The target is hydrogen peroxide-dependent heme synthase.

Target sequence: MLSVAFVGGPTGAWQVERVAAVVGRALPAVPRLEVVEGKEDLAGTPTWILRGVTSNLRYTRQDEAVSLAARQEPLGRAPATRAALIPITKSDAWWQLAQDARREILEESSHHIAVGLEYLPAIARRLHHGRDLGAEFDFLTWFEYRPEDSDAFEDLVHRLRKTPEWTFIAREIDIRLSR

Starting minibinder sequence: NEEDEEVEERFYELAEELLENVGDEEVSEEILERIIDLMAKAGPEMFKRLMILYMELMDEFFERLAAAAR

In silico complex, binder last:
């Protein structure tokens, strides 16, 4: 399990091109974003910090965990000079589904995630969870891609926002980045 | 409780089986249906916990599927 902080403020390796509220309350615009991995103390005076954790090592044995870490290393590829961070909070209705509604929503969630498969490896991604931490957002999804794959990324996002599961989003921010 | 612990343990067993069979589309789809069936029948508090685990599992599943396609 890896702790990650996405730090919006005056410094960071990524330039923030925009911070857009898709659903719900906005985040303040910031010029830079830094991705901080691990339990390090944050320096400076950030405008906002979005926290999450990734990788549930319970699913994998030690040798598989090493293989998983190697696959996650493709983030940070030199040609991938574009990124997006998409924080999401799901509504209470999504978390408290009645038993008769669960199968349909789980199947739609699987479909929603599977849509991203059509865009791999061009659009690299990592999912982070914040709900169990009491964080501001339930999920934080990080995407990295080459500038020439930007149209593919826009198509992916458009399709994801058309799914039935999207109706359960209480808050969504779209943060676009370059370096 | 013991029933919730059994459901969670069963989820981890199915999840491990799913990830071991990523390259076999028919087998992985069958296992995924069993995971969804387990979650659909869970008590309300266990369901909330399993939703988080499911999202993590789906992310890992797709990462492995993409790696296998390379």
């Amino acid at each position: 399990m890896l702790s990650v902080a996405f730090v919006g403020g005056p410094t960071g390796a990524w330039q923030v091109e925009r911070v857009a509220a898709v659903v719900g309350r906005a985040l303040p615009a910031v010029p830079r974003l830094e991705v901080v991995e691990g339990k390090e103390d944050l320096a400076g005076t950030p405008t906002w910090i979005l926290r999450g954790v990734t990788s549930n090592l319970r699913y994998t044995r030690q040798d598989e965990a090493v293989s998983l870490a190697a696959r996650q290393e493709p983030l940070g590829r030199a040609p991938a000079t574009r990124a997006a961070l998409i924080p999401i909070t799901k509504s209470d209705a999504w978390w408290q589904l009645a038993q008769d509604a669960r199968r349909e929503i789980l199947e739609e969630s699987s479909h929603h995630i599977a849509v991203g498969l059509e865009y791999l490896p061009a659009i690299a991604r990592r999912l982070h969870h914040g709900r169990d931490l009491g964080a501001e957002f339930d999920f934080l999804t990080w995407f990295e891609y080459r500038p020439e794959d930007s149209d593919a990324f826009e198509d992916l996002v458009h399709r994801l926002r058309k799914t039935p599961e999207w109706t359960f989003i209480a808050r969504e921010i779209d943060i676009r980045l370059s370096r | 409780n013991e029933e919730d612990e059994e459901v969670e343990e069963r989820f981890y067993e199915l999840a491990e089986e799913l990830l071991e069979n990523v390259g076999d589309e028919e087998v992985s789809e069958e296992i995924l249906e069993r995971i969804i069936d387990l979650m659909a029948k869970a008590g309300p508090e266990m369901f909330k916990r399993l939703m988080i685990l499911y999202m993590e599992l789906m992310d890992e599943f797709f990462e492995r599927l993409a790696a296998a396609a390379r």

All structures and binding effects described here were predicted by computer, not measured.

## Mutant 1

Tyr12→Glu/Met55→Pro/Phe62→Ala was predicted to be harmful, leaving the starting design as the running best. On the target, the original tyrosine had touched Arg58 and Tyr59, the methionine Trp94 and Phe139, and the phenylalanine Ile113, Ala114 and Leu117. The mutant could not be placed reliably. Losing bulky side chains and putting proline inside helix 3 are both plausible causes.

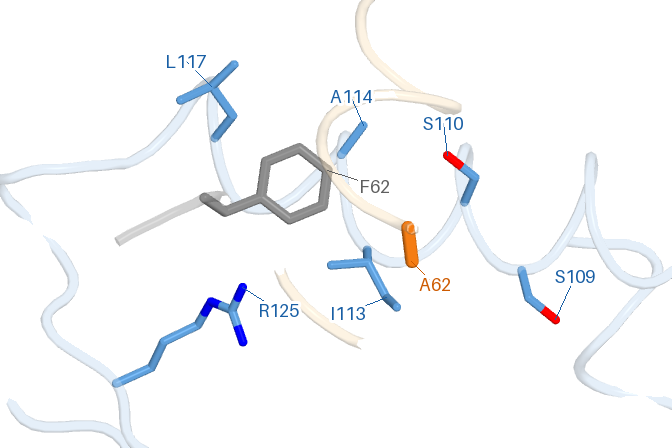
Phe62→Ala overlaid on the earlier pose, with the old side chain gray, the new one orange, and target residues including Ile113 and Leu117 blue. These views use one predicted model apiece and draw its polar contacts as dashes; the description keeps to bonds found in a majority of the models.

## Mutant 2

Ile52→Thr/Leu53→Gly/Asp59→Asn was predicted to be harmless but no improvement, and was not kept. Binder position 52 moved from the target's Trp95 to its His129, while position 53 stayed marginal. Asn59 replaced a salt bridge to target Arg125 with a hydrogen bond, perhaps preserving enough of that interaction.

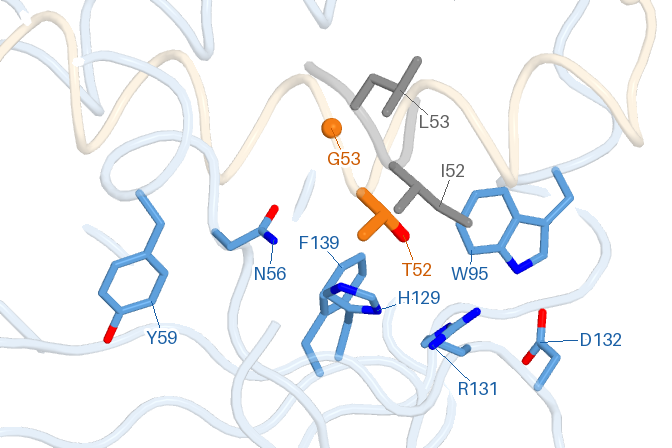
Ile52→Thr/Leu53→Gly with target Tyr59, Trp95 and His129.

## Mutant 3

Glu16→Gln/Phe62→Gln/Arg64→Val was predicted to be helpful and became the running best. The binder's Gln62 still lay against target Ile113 and Leu117, reached Gly116 and Leu120, and hydrogen-bonded to Arg125. Val64 removed a positive charge near target Arg71, while Gln16 made no lasting contact. The new bond and reduced repulsion may have outweighed the loss of salt bridges to target Arg103 and Arg71.

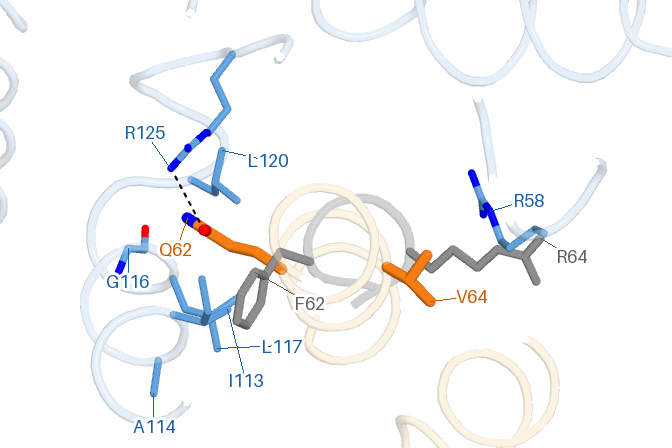
Phe62→Gln/Arg64→Val with target Ile113, Leu117 and Arg125.

## Mutant 4

Lys48→Asn was predicted to be harmful and was dropped. Both side chains rested on target Trp95, but binder Met39 lost its backbone hydrogen bond to target Arg102. The local contacts explain little, though asparagine's poorer fit to helices may have mattered.

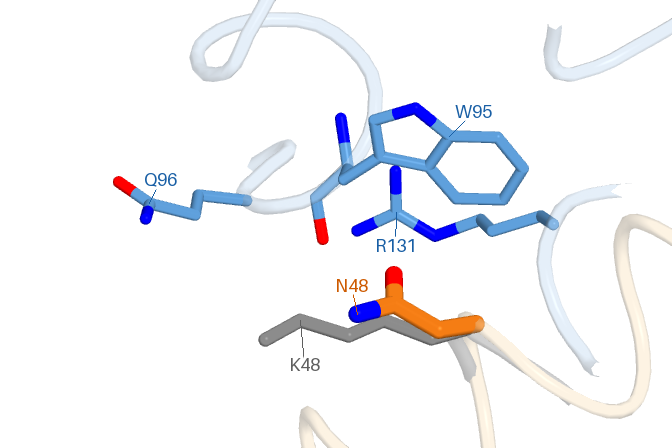
Lys48→Asn with target Trp95, Gln96 and Arg131.

## Mutant 5

Phe47→Ile/Glu63→Gly came out as harmful in the prediction. The phenylalanine had spanned target Leu97 and Arg102, whereas isoleucine reached only Arg102. Binder Tyr54 also lost its hydrogen bond to the backbone of target Leu106. Position 63 hardly met the target in either form, but glycine there could have loosened helix 3.

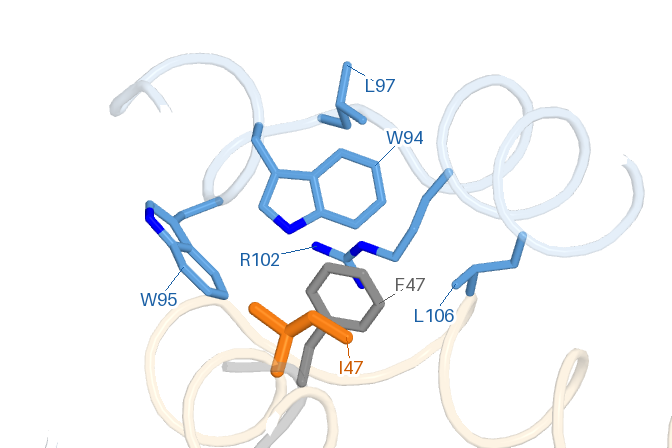
Phe47→Ile with target Leu97, Arg102 and Leu106.

## Mutant 6

Pro44→Asp/Phe61→Met was predicted to be helpful, and both mutations were carried forward. Each turned a glancing contact on helix 3 into a substantial one. Asp44 formed a salt bridge with target Arg102, and the flexible, nonpolar Met61 settled against target Ile113. Binder Glu33 also regained its salt bridge to target Arg103. Either mutation could account for the gain.

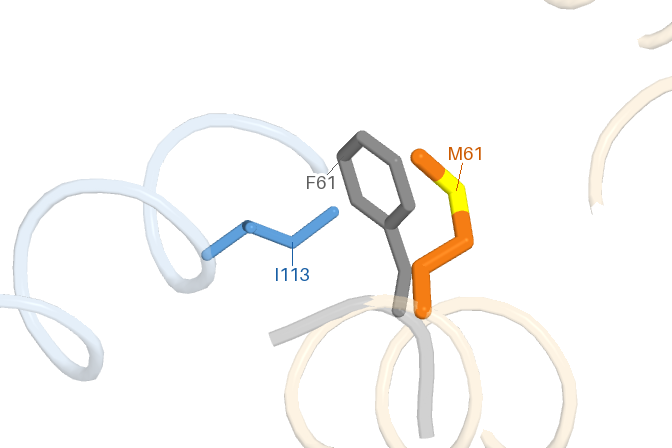
Phe61→Met with target Ile113.

## Mutant 7

Arg10→Glu/Ala40→Val/Leu53→Tyr, predicted to be helpful, became the next running best. Val40 in helix 2 kept the backbone hydrogen bond to target Arg102 and added packing against Arg102 and Arg103, whose long carbon stems can suit a nonpolar neighbour. Binder Glu10 had no stable partner and Tyr53 only grazed target Tyr59, so valine is the likeliest contributor, although it was not tested alone.

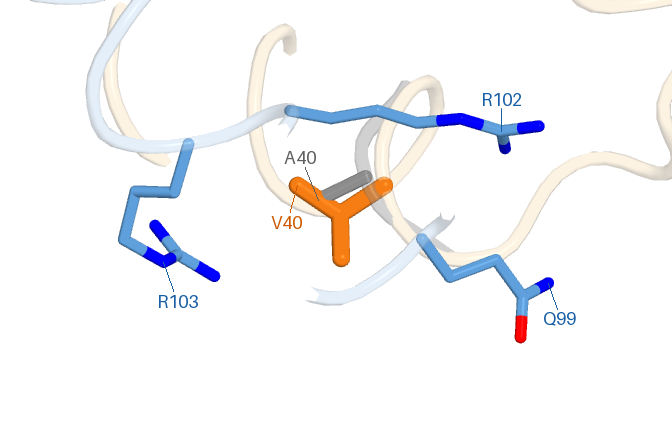
Ala40→Val with target Gln99, Arg102 and Arg103.

## Mutant 8

Phe11→Ser/Glu29→Ile was predicted to be very harmful, and no dependable binding arrangement emerged. The binder's Phe11 had leaned on target Tyr59, a contact that small, polar serine would struggle to replace. Glu29 had no consistent target contact, but changing it could have affected the binder's own fold.

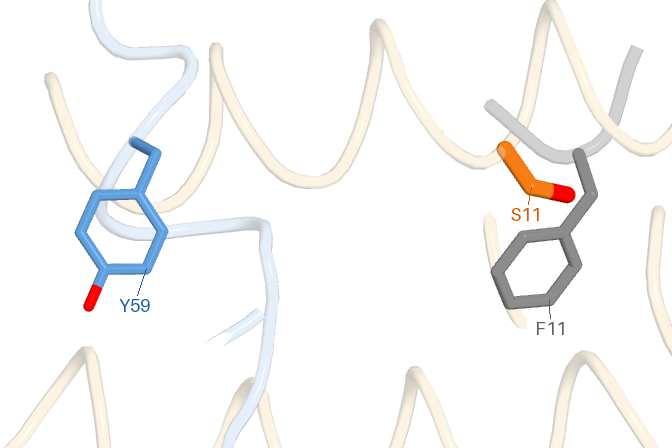
Phe11→Ser with target Tyr59.

## Mutant 9

For Leu65→Ile/Ala66→Val/Ala67→Asn, the predicted effect was strongly harmful. Ile65 still met target Leu117, and Asn67 touched target Leu68 and Arg71, but Val66 lost alanine's contact with target Leu120. Nearby, binder Gln62 lost its hydrogen bond to the backbone of target Ile113. Isoleucine and valine both branch close to the backbone, which may have unsettled the end of helix 3.

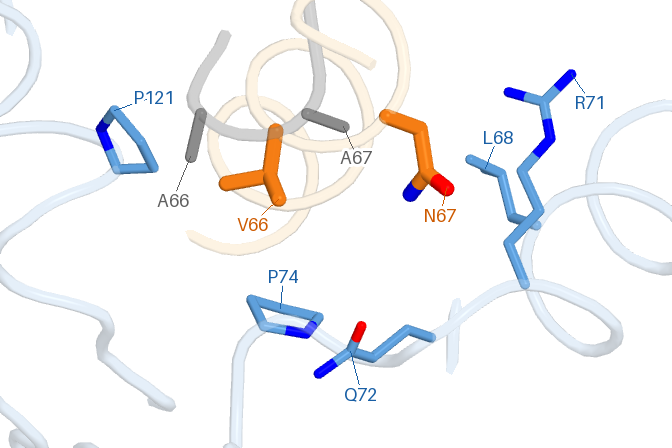
Ala66→Val/Ala67→Asn with target Leu68, Arg71 and Pro121, the old binder overlaid on the new pose.

## Mutant 10

Met58→Leu was predicted to be helpful and joined the running best. Leucine retained methionine's contacts with target Ser110 and Ile113 and added Ser109. As the only mutation, it earns the credit, probably because its compact, less flexible side chain fitted this stretch of target helix more snugly.

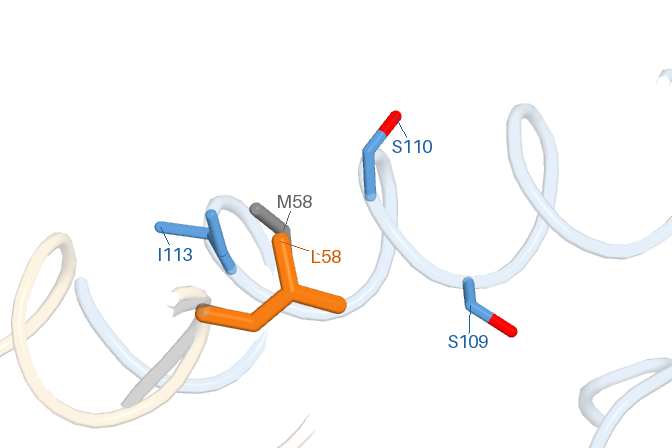
Met58→Leu with target Ser109, Ser110 and Ile113.

## Mutant 11

Glu33→Asp/Ile36→Val/Met55→Ser was predicted to be neutral and was not adopted. Asp33 preserved the salt bridge to target Arg103. Val36 held on to target Arg103 and Leu106 but lost Glu107, while Ser55 kept target Phe139 but lost Trp94. New packing between binder Met51 and target Leu106 may have compensated for the shorter side chains.

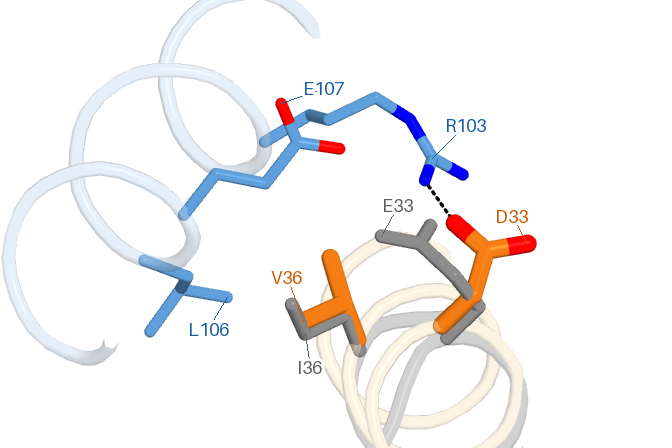
Glu33→Asp/Ile36→Val with target Arg103, Leu106 and Glu107.

## Mutant 12

Lys41→Thr was predicted to be harmless, leaving the running best unchanged. Both residues hydrogen-bonded to target Gln99 through their backbone, which probably explains why the side chain mattered little.

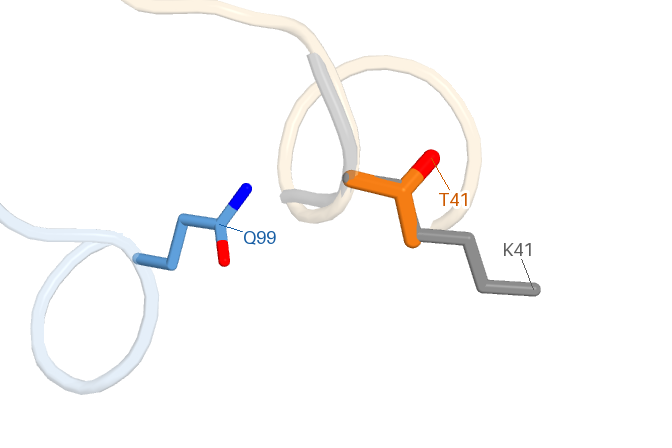
Lys41→Thr with target Gln99.

## Mutant 13

Glu33→Asp/Leu58→Met/Gln62→Glu was predicted to be very harmful, with no trustworthy placement on the target. Asp33 had been tolerated in mutant 11, whereas Met58 undid an earlier gain. Glu62 put a charge where glutamine had lain among target Ile113, Leu117 and Leu120. Burying that charge could be costly even with target Arg125 nearby, though its effect was not isolated.

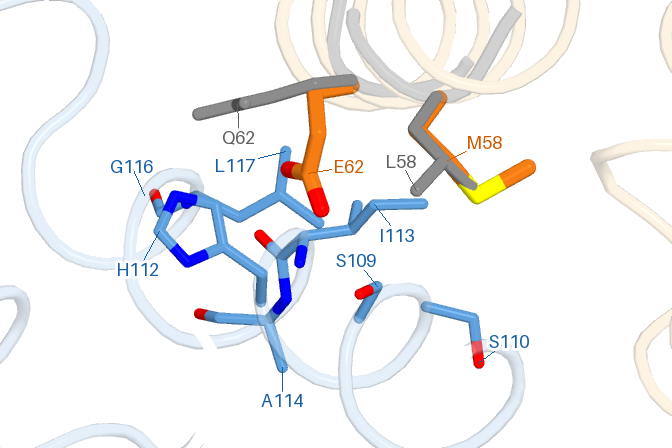
Leu58→Met/Gln62→Glu overlaid on the earlier pose, with target Ser110, Ile113 and Leu117.

## Mutant 14

The prediction for Leu32→Asn/Asp37→Glu/Glu56→Tyr was strongly harmful. Tyr56 kept a hydrogen bond to target His129 and reached Val53 and Thr54, but gave up the salt bridge to target Arg58. The binder shifted, and helix 1 lost contacts with target Tyr59 and Thr60. Glu37 still paired with target Arg103. Position 32 only skimmed the target, so any damage from asparagine may have been within the binder.

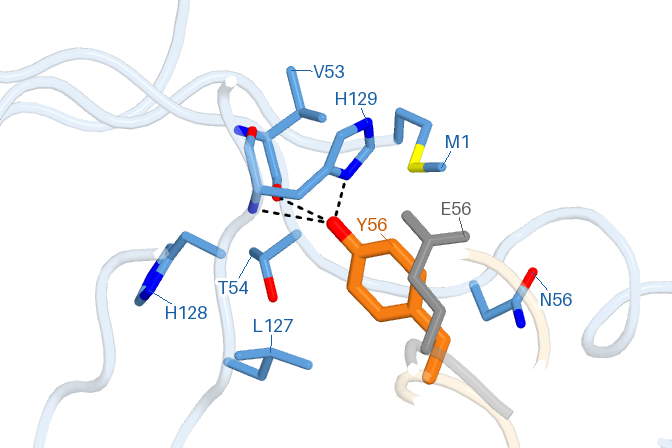
Glu56→Tyr with target Val53, Thr54 and His129.

## Mutant 15

Ile52→His/Gln62→Trp was predicted to be neutral and was set aside. His52 stayed on target Trp95 and hydrogen-bonded to Arg131. Trp62 covered the same patch as glutamine, replacing the hydrogen bond to target Arg125 with packing. That bond therefore seemed dispensable, at least in this combination.

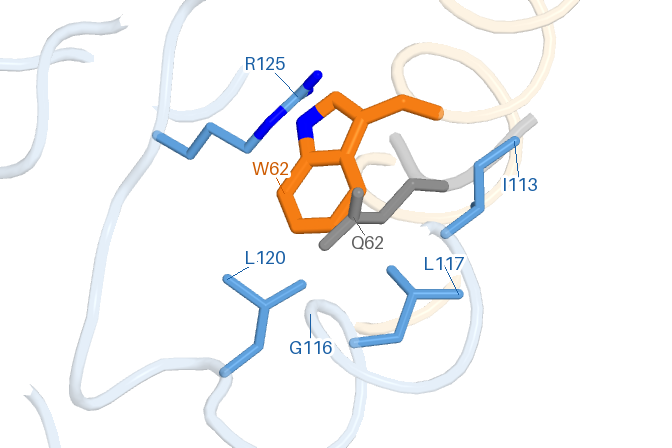
Gln62→Trp with target Ile113, Leu117, Leu120 and Arg125.

## Mutant 16

Ala42→Glu was predicted to be harmful. This binder loop residue kept its backbone hydrogen bond to target Arg102 but lost the one to Gln99, and binder Met39 lost its own to Arg102. Glutamate formed no salt bridge in return, and may have disturbed the loop's shape.

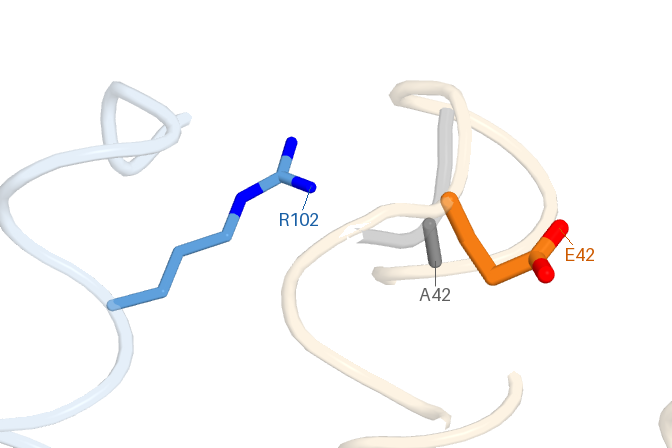
Ala42→Glu with target Arg102.

## Mutant 17

Glu20→Asp/Ala42→Gly/Ala66→Phe was predicted to be very harmful. Asp20 gained a salt bridge to target Arg61, and Phe66 touched target Leu120 and Pro121. However, binder residues 39 to 42 lost their backbone hydrogen bonds to target Gln99 and Arg102. A loop made too flexible by glycine is a plausible cause, though the other mutations may have contributed.

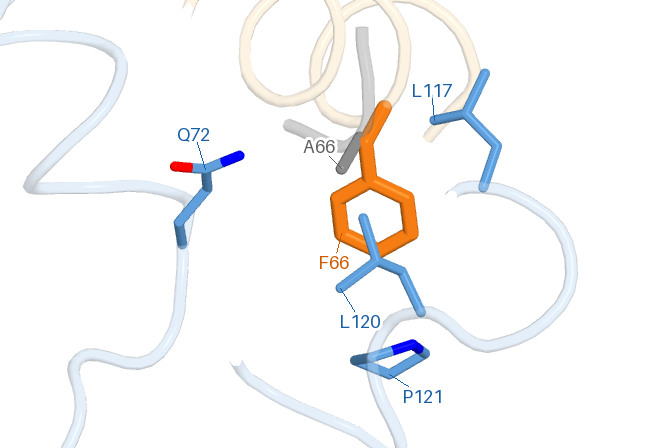
Ala66→Phe with target Leu117, Leu120 and Pro121.

## What this target wants

The best design overall was mutant 10, predicted to bind far better than the start. It carried Arg10→Glu/Glu16→Gln/Ala40→Val/Pro44→Asp/Leu53→Tyr/Met58→Leu/Phe61→Met/Phe62→Gln/Arg64→Val.

Final sequence: NEEDEEVEEEFYELAQELLENVGDEEVSEEILERIIDLMVKAGDEMFKRLMIYYMELLDEMQEVLAAAAR

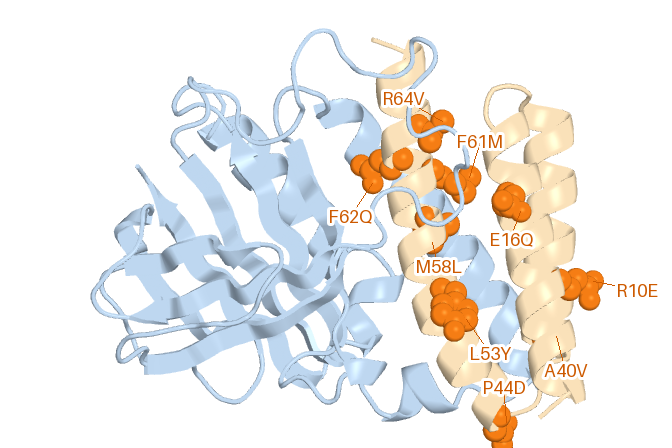
The final complex, with the target pale blue, the binder pale orange, and side chains changed from the start as orange spheres.

The predictions favor nonpolar packing from all three binder helices: Phe11 on target Tyr59, Val40 and Phe47 around target Arg102, Met51 on target Trp94 and Trp95, and Leu58 and Met61 on target Ile113. Binder position 62 suits a sizeable uncharged residue such as glutamine or tryptophan.

They also favor acidic binder residues facing the target's arginines, with positions 33 and 37 at Arg103, 44 at Arg102 and 56 at Arg58. Alanine was the best residue tried at binder position 42, where the backbone bonds to target Gln99 and Arg102.

In the binder, the predictions argue most directly against Asn48 and Glu42. Less certainly, because these came with other mutations, they discourage Ser11, Gly42, Ile47, Pro55, Tyr56, Glu62, and isoleucine or valine at positions 65 and 66.